# Designing a minibinder against ribonuclease P protein

The site on the ribonuclease P protein component of Spirochaeta thermophila posed a mixed chemical problem. A helix with exposed hydrophobic side chains ran into a strand rich in lysine and arginine, so a binder had to accommodate greasy surface, backbone hydrogen-bonding groups and positive charge side by side. All structures and outcomes here were predicted by models, and none was checked by experiment.

Target sequence: MKRSLTKKERLARPKDIQRLFLEGRKVRVKGAGLTFIENGRDYCRILFVVPRSIKSKVERNRLKRVARECVRLQKDLLPPGYDLALILFPGDYLYEARMEQFRSLLKAAELVGEMDRIS

Starting binder, 82 residues: NEEREKEIIEWMDAYWSATEDIVERQGTLILNYKNGIASIETTAKSKEEAEEVKKELREAAKAIGGALSEENINISVKYEEQ

In silico complex, binder last:
């Protein structure tokens, strides 16, 4: 199973990002949020966001790294055809809790596949 | 139009922050903006809790004010009884 995010899976164009945040649906669970919109492609694109309240570069980079890793290790859960923005809020969450936050967001957004619904 | 879109995005971000305690208690919250209306959805464990949560969600929107007024906000709190 591939565990790296490719360049085409990066959501980077400013207009695409603006459309995502304006028109995308937003789901929040404790500790994390997901914004998502259909993208018309056969693959997923993702953006990692850090709350504006976090000013420390070290903390911002750490939070982004945790978010990227949680998605990379669960890359098979990424929904084809969607642009996503994942935000992790600060808190004392262990790595496994962060992994579960991503899964919970996909479930609440109704973006889970057949396998995930049958656990 | 660009300035209005930015105001809507900022309103939604502020609402996101203002409802943190509610999300922590209720588990999830869904926010969507379409055709001038912000739709806010969550769940509750009973009809009575749903009414309380709906009131709290509306009060959070009033506290922010600004880009969206009450007639532009729809709140839905779903509940199931066992």
């Amino acid at each position: 199973m591939k565990r790296s995010l490719t360049k085409k899976e990066r959501l980077a164009r400013p207009k695409d990002i603006q459309r995502l945040f304006l028109e995308g649906r937003k789901v929040r669970v404790k500790g994390a949020g997901l914004t998502f919109i259909e993208n018309g492609r056969d693959y997923c694109r993702i953006l990692f966001v850090v709350p504006r309240s976090i000013k420390s570069k070290v903390e911002r980079n750490r939070l982004k790294r945790v978010a990227r890793e949680c998605v990379r290790l669960q890359k098979d859960l990424l929904p084809p055809g969607y642009d996503l923005a994942l935000i992790l809020f600060p808190g004392d969450y262990l790595y496994e809790a962060r992994m579960e936050q991503f899964r919970s967001l996909l479930k609440a957004a109704e973006l889970v596949g057949e396998m995930d619904r049958i656990s | 139009n660009e300035e209005r879109e930015k105001e809507i995005i900022e309103w939604m971000d502020a609402y996101w922050s203002a409802t943190e305690d509610i999300v922590e208690r209720q588990g999830t919250l869904i926010l969507n903006y379409k055709n001038g209306i912000a739709s806010i959805e969550t769940t509750a464990k009973s009809k009575e809790e749903a009414e309380e949560v709906k009131k709290e969600l509306r009060e959070a929107a009033k506290a922010i004010g600004g880009a969206l007024s009450e007639e532009n906000i729809n709140i839905s709190v779903k509940y199931e009884e066992q």

The binder laid its first helix across the site and paired its first strand with the target's strand. Each mutant was made from, and compared with, the baseline, meaning the best design up to that point.

## 1. E5R/I9V

In the binder's first helix, E5 hydrogen-bonded to target Q18 and touched L22, while I9 lay against target F21 and L22. The double mutant underperformed badly in silico. Both new side chains kept the hydrophobic contacts, but the bond to Q18 was lost. That loss, added positive charge near a basic target, or valine's smaller size could each have contributed.

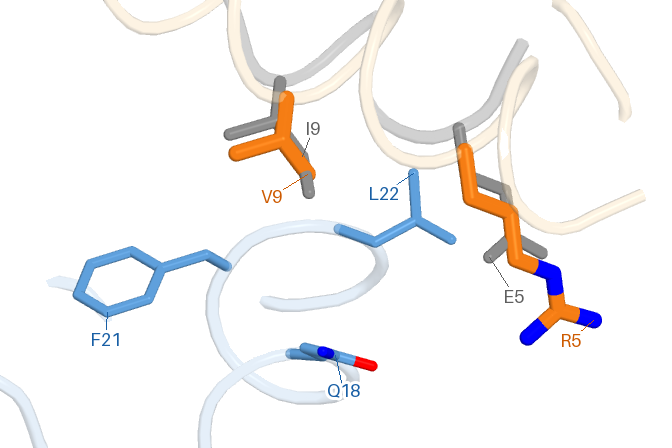
E5R/I9V near target Q18, F21 and L22, with old side chains in gray, new ones in orange and target residues in blue. In every panel, a dashed line is a polar contact in that particular model; some don't hold up in repeat predictions, and the text doesn't count them.

## 2. D13H

Binder D13, on the same helix, formed a salt bridge with target R52. With histidine there, predicted binding was essentially unchanged, and the replacement was not kept. H13 only grazed R52, but binder E10 took over the salt bridge, which may have compensated. Binder W16 also gained contact with target G33.

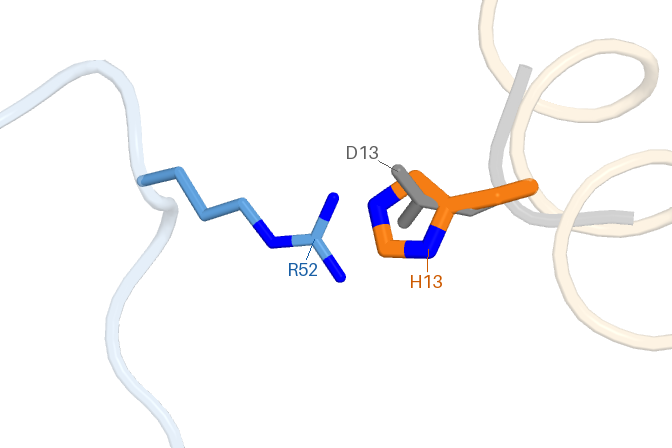
D13H beside target R52.

## 3. I30V

I30, in the binder's pairing strand, rested against target V27. The modelled interface held steady with valine, and the baseline stayed. V30 still reached V27, while binder W16 picked up target G33 and F89. Both residues are β-branched and suit a strand, so isoleucine's extra carbon appeared dispensable.

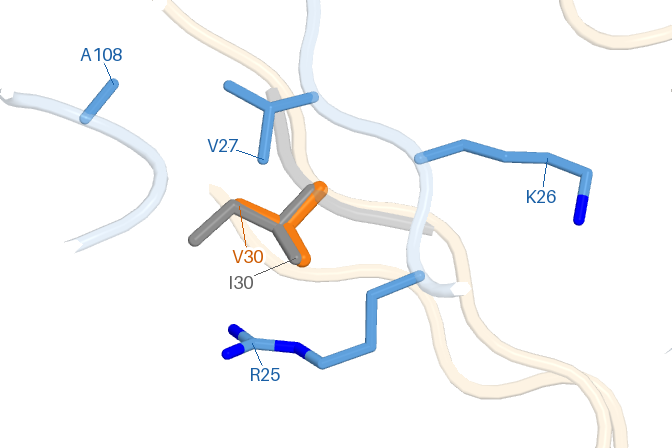
I30V with target R25, K26, V27 and A108.

## 4. E20D/L29F

Helix residue E20 lay along target R28 and formed a salt bridge with it, and binder L29 paired with the backbone of that arginine. Predicted binding was sharply reduced. The salt bridge and backbone bond survived, but D20 no longer packed along R28, and binder V23 lost target V29. The shorter acid or the bulkier ring may have shifted the helix; their effects could not be separated.

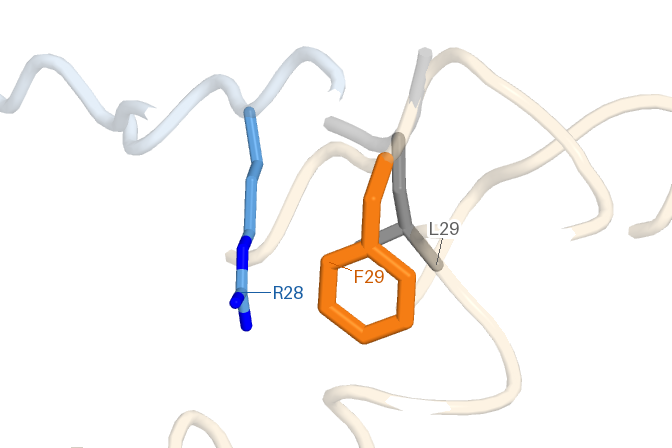
The L29F replacement beside target R28.

## 5. E20Q

This mutant changed only binder E20, the salt-bridge partner of target R28. It performed on a par with the baseline in silico and was not adopted. Glutamine, similar in length but neutral, still lay against R28 without the salt bridge, suggesting that the charge pair contributed little.

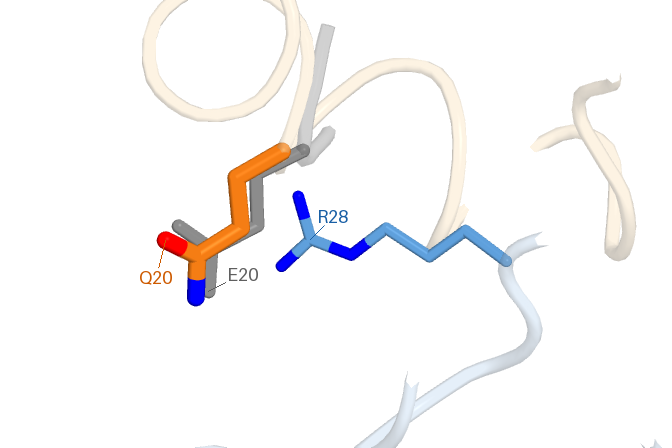
E20Q beside target R28.

## 6. I9K

Binder I9 covered F21 and L22 on the target's helix. With lysine in its place, the modelled interface deteriorated severely. No reliable binding pose emerged, so new contacts could not be assigned. A charged amine was probably a poor substitute for a branched hydrocarbon on this greasy patch.

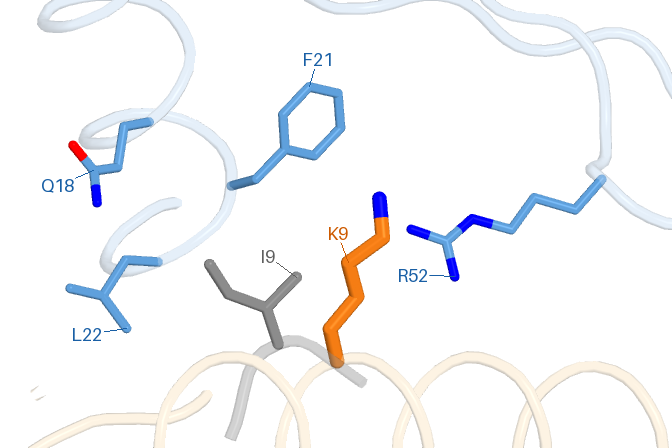
I9K with target Q18, F21, L22 and R52.

## 7. L31F

Binder L31 joined the strand pairing through a backbone hydrogen bond to target K26 and also touched that lysine's side chain. The phenylalanine mutant underperformed in silico. It retained both interactions, so the contacts did not explain the decline. The rigid ring may have fitted the space less well than leucine.

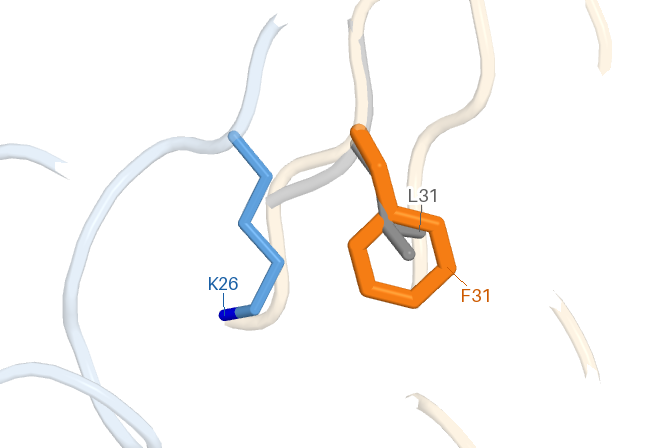
L31F beside target K26.

## 8. V23Y/Y33A

V23, on the binder's helix, touched target R28 and V29, and Y33, on its strand, leaned against target L22. Predicted binding was greatly reduced. The complex could not be modelled with confidence. Crowding at binder position 23 and a gap at position 33 were both plausible causes, but this mutant could not distinguish them.

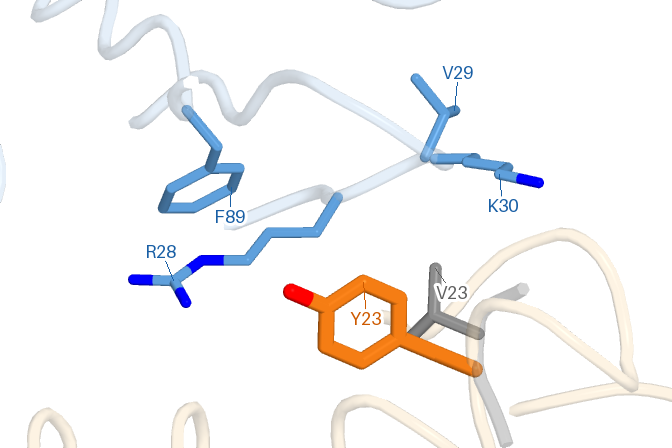
The V23Y replacement with target R28, V29, K30 and F89.

## 9. M12I

Binder M12 reached from the helix to both L22 and K26 of the target. Isoleucine left predicted binding about where it was and was not carried forward. I12 touched only K26, while binder W16 lost target V27 and binder E20 stopped packing along R28. These contacts, including methionine's reach to L22, seemed to matter little.

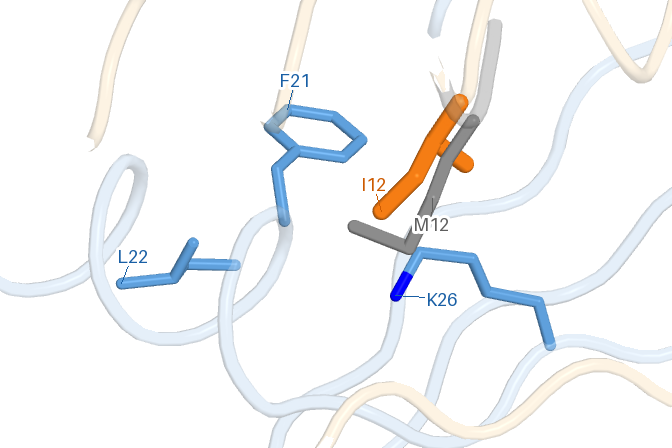
M12I with target F21, L22 and K26.

## 10. Y33L

Here the binder's Y33, which contacted target L22, was replaced on its own. The modelled interface deteriorated markedly. L33 merely brushed target L22 and E23, and the binder also lost the contacts of I9 with F21 and M12 with L22. Tyrosine probably helped seat this whole cluster in a way that hydrophobicity alone could not.

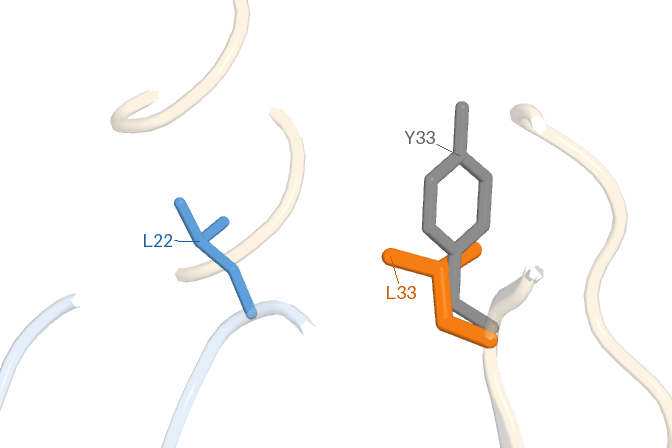
Y33L beside target L22.

## 11. L31D

Binder L31, paired with and resting against target K26, became aspartate. This mutant fell far below the baseline in silico and gave no dependable pose. Although an acid might seem a natural partner for lysine, aspartate favors strands poorly and is costly to bury. Together with L31F, this suggested a need for a nonpolar side chain of leucine's size and shape.

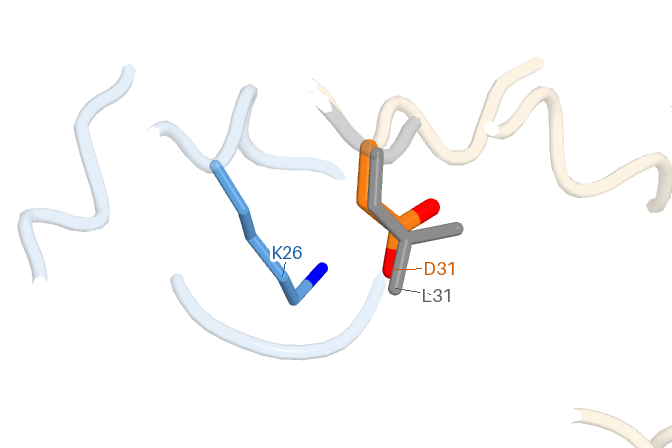
L31D beside target K26.

## 12. E20R/L29K

Binder E20 and L29 both engaged target R28, through side chain and backbone respectively. Making both basic reduced predicted binding drastically. The model could not place the binder reliably. Repulsion from the target's basic strand was a likely reason, although lysine could also have disturbed the binder's own packing.

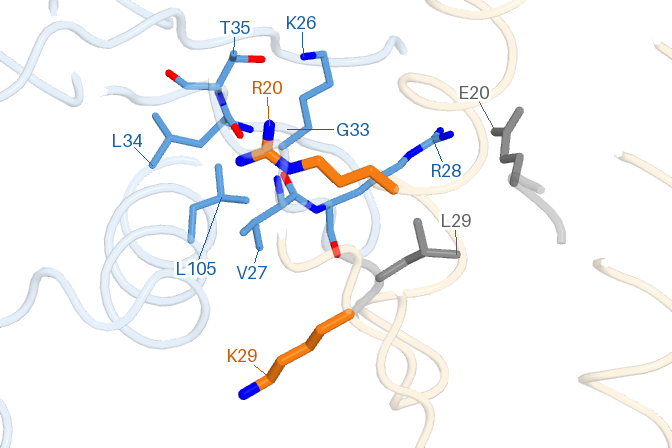
E20R/L29K laid onto the earlier design's pose, with target K26, V27, R28 and nearby residues.

## 13. Q26R/N32S

Q26, on the binder's helix, had no consistent target contact, whereas strand residue N32 touched target R25. The pair underperformed in silico. S32 still met R25 and binder R26 formed no lasting contact, leaving no evident structural explanation. Extra positive charge or the smaller serine might have been responsible.

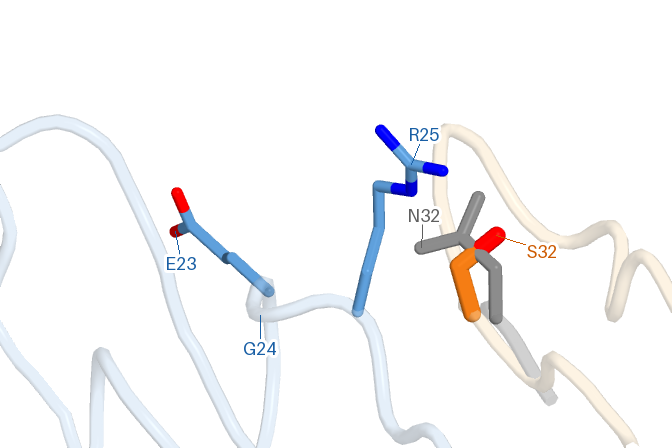
The N32S replacement with target E23, G24 and R25.

## 14. V23K

Binder V23 sat against target R28 and V29. Predicted binding was much reduced with lysine, and no trustworthy pose was found. The replacement put a long, positive side chain next to an arginine and removed a compact hydrophobic partner for V29. A preference for something small and nonpolar would also fit the V23Y/Y33A result.

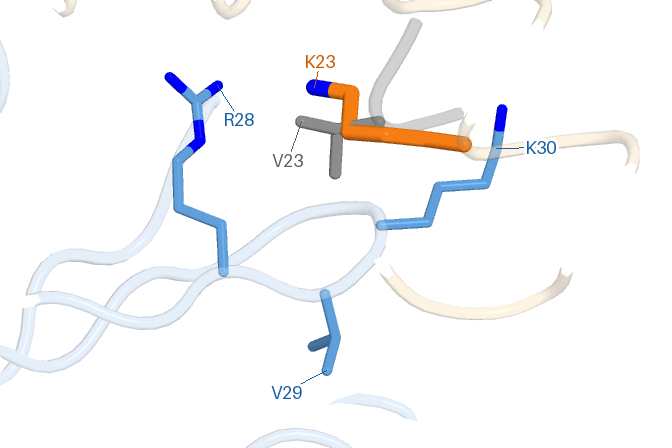
V23K with target R28, V29 and K30.

## 15. M12Q/T28A

Binder M12 contacted target L22 and K26, while loop residue T28 only skimmed target R28, V29 and A108. The double mutant outperformed the baseline in silico and replaced it. Q12 touched K26 alone, and A28 remained peripheral. The binder lost contacts between I9 and target F21 and between W16 and target V27, as well as the D13 salt bridge to R52, so the contacts did not account for the gain. Glutamine may have suited the polar surroundings of K26, or alanine the loop, but neither was tried alone.

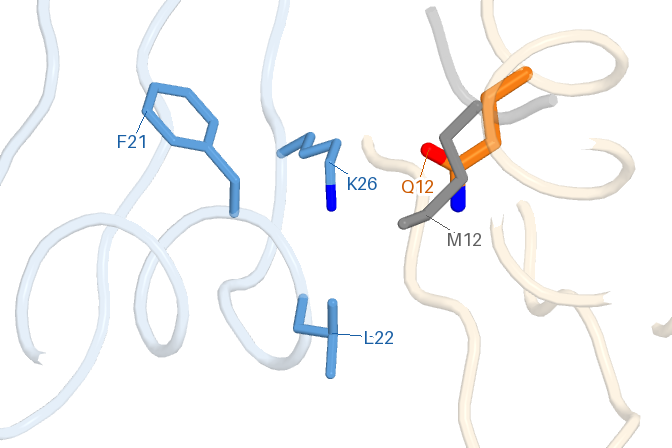
The M12Q replacement with target F21, L22 and K26.

## 16. W16M

In the new baseline, helix residue W16 lay against target K26 and R28. With methionine, the modelled interface improved, and the replacement was carried forward. M16 rested against R28 and made a hydrogen bond to it involving the backbone. Binder Q12 now hydrogen-bonded to the backbone of target F21, I9 regained F21, and L31 packed against target K26. The slimmer, flexible side chain probably let its neighbors settle more closely onto the target.

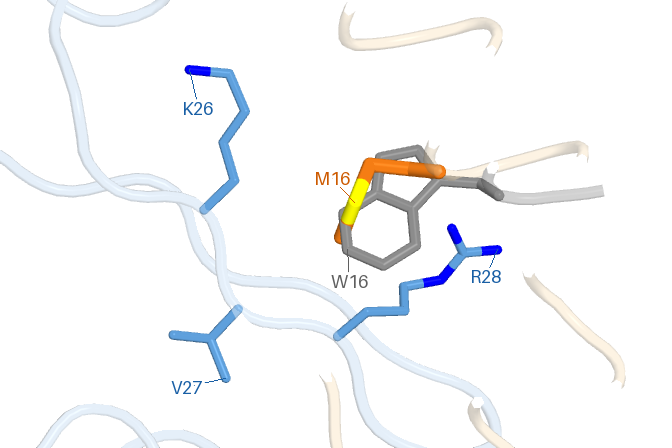
W16M with target K26, V27 and R28.

## 17. Y33F

Binder Y33 still contacted target L22, and this replacement removed only its hydroxyl. Predicted binding was strongly reduced. Like leucine before it, F33 made only glancing contact with target L22 and E23. The hydroxyl therefore seemed important for positioning the ring, although no hydrogen bond from it to the target had been identified.

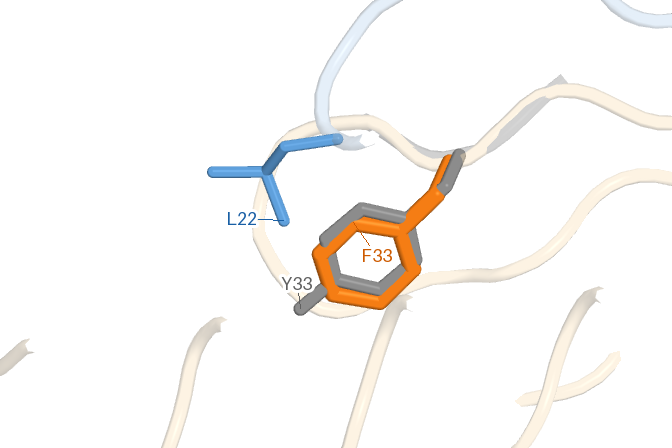
Y33F beside target L22.

## 18. L29D/N32E

In the binder's strand, L29 paired with the backbone of target R28, and N32 touched target R25. With acids at both positions, the mutant underperformed by a wide margin in silico. It yielded no credible pose, despite offering opposite charges to the arginines. Aspartate may have destabilized the pairing strand, as suspected for L31D, but a role for E32 could not be excluded.

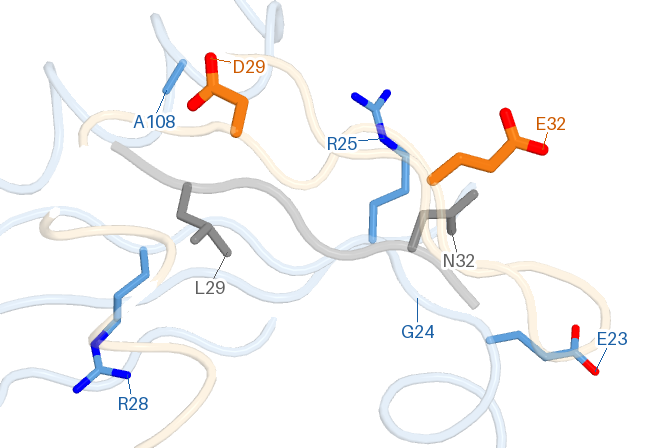
L29D/N32E laid onto the earlier design's pose, with target E23, G24, R25, R28 and A108.

## What the target wants from a binder

The best design was mutant 16, carrying M12Q/W16M/T28A. Its interface was modelled with confidence, and its predicted binding was greatly improved over the start.

Final binder: NEEREKEIIEWQDAYMSATEDIVERQGALILNYKNGIASIETTAKSKEEAEEVKKELREAAKAIGGALSEENINISVKYEEQ

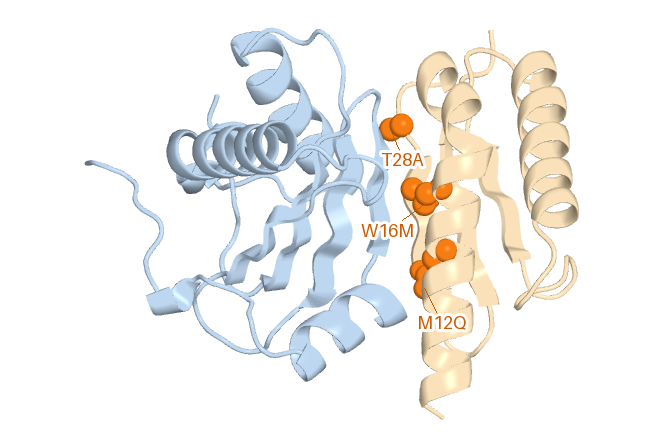
The final complex, with the target in pale blue, the binder in pale orange and side chains that differed from the start as orange spheres.

The predictions favored a well-fitted cover for target F21 and L22, supplied by binder I8, I9 and Y33, with E5 hydrogen-bonding to target Q18. Position 9 appeared to need a hydrophobic side chain, and position 33 tyrosine specifically. Nearby, binder Q12 ended up hydrogen-bonding to target K26 and the backbone of F21 and L22, and methionine was preferred to tryptophan at position 16.

Along the target's strand, the models favored backbone pairing from binder L29 and L31 to target R28 and K26. Leucine fared best at 31, and every mutant that changed 29 declined, though each carried another replacement. Isoleucine or valine served at binder position 30, and compact, nonpolar V23 suited target R28 and V29.

Charge matching counted for less than this basic surface suggested, since the salt bridges from binder D13 and E20 appeared dispensable. The predictions argued against lysine at binder positions 9 and 23, aspartate in the pairing strand, a bulky ring at 31, and giving up the tyrosine at 33.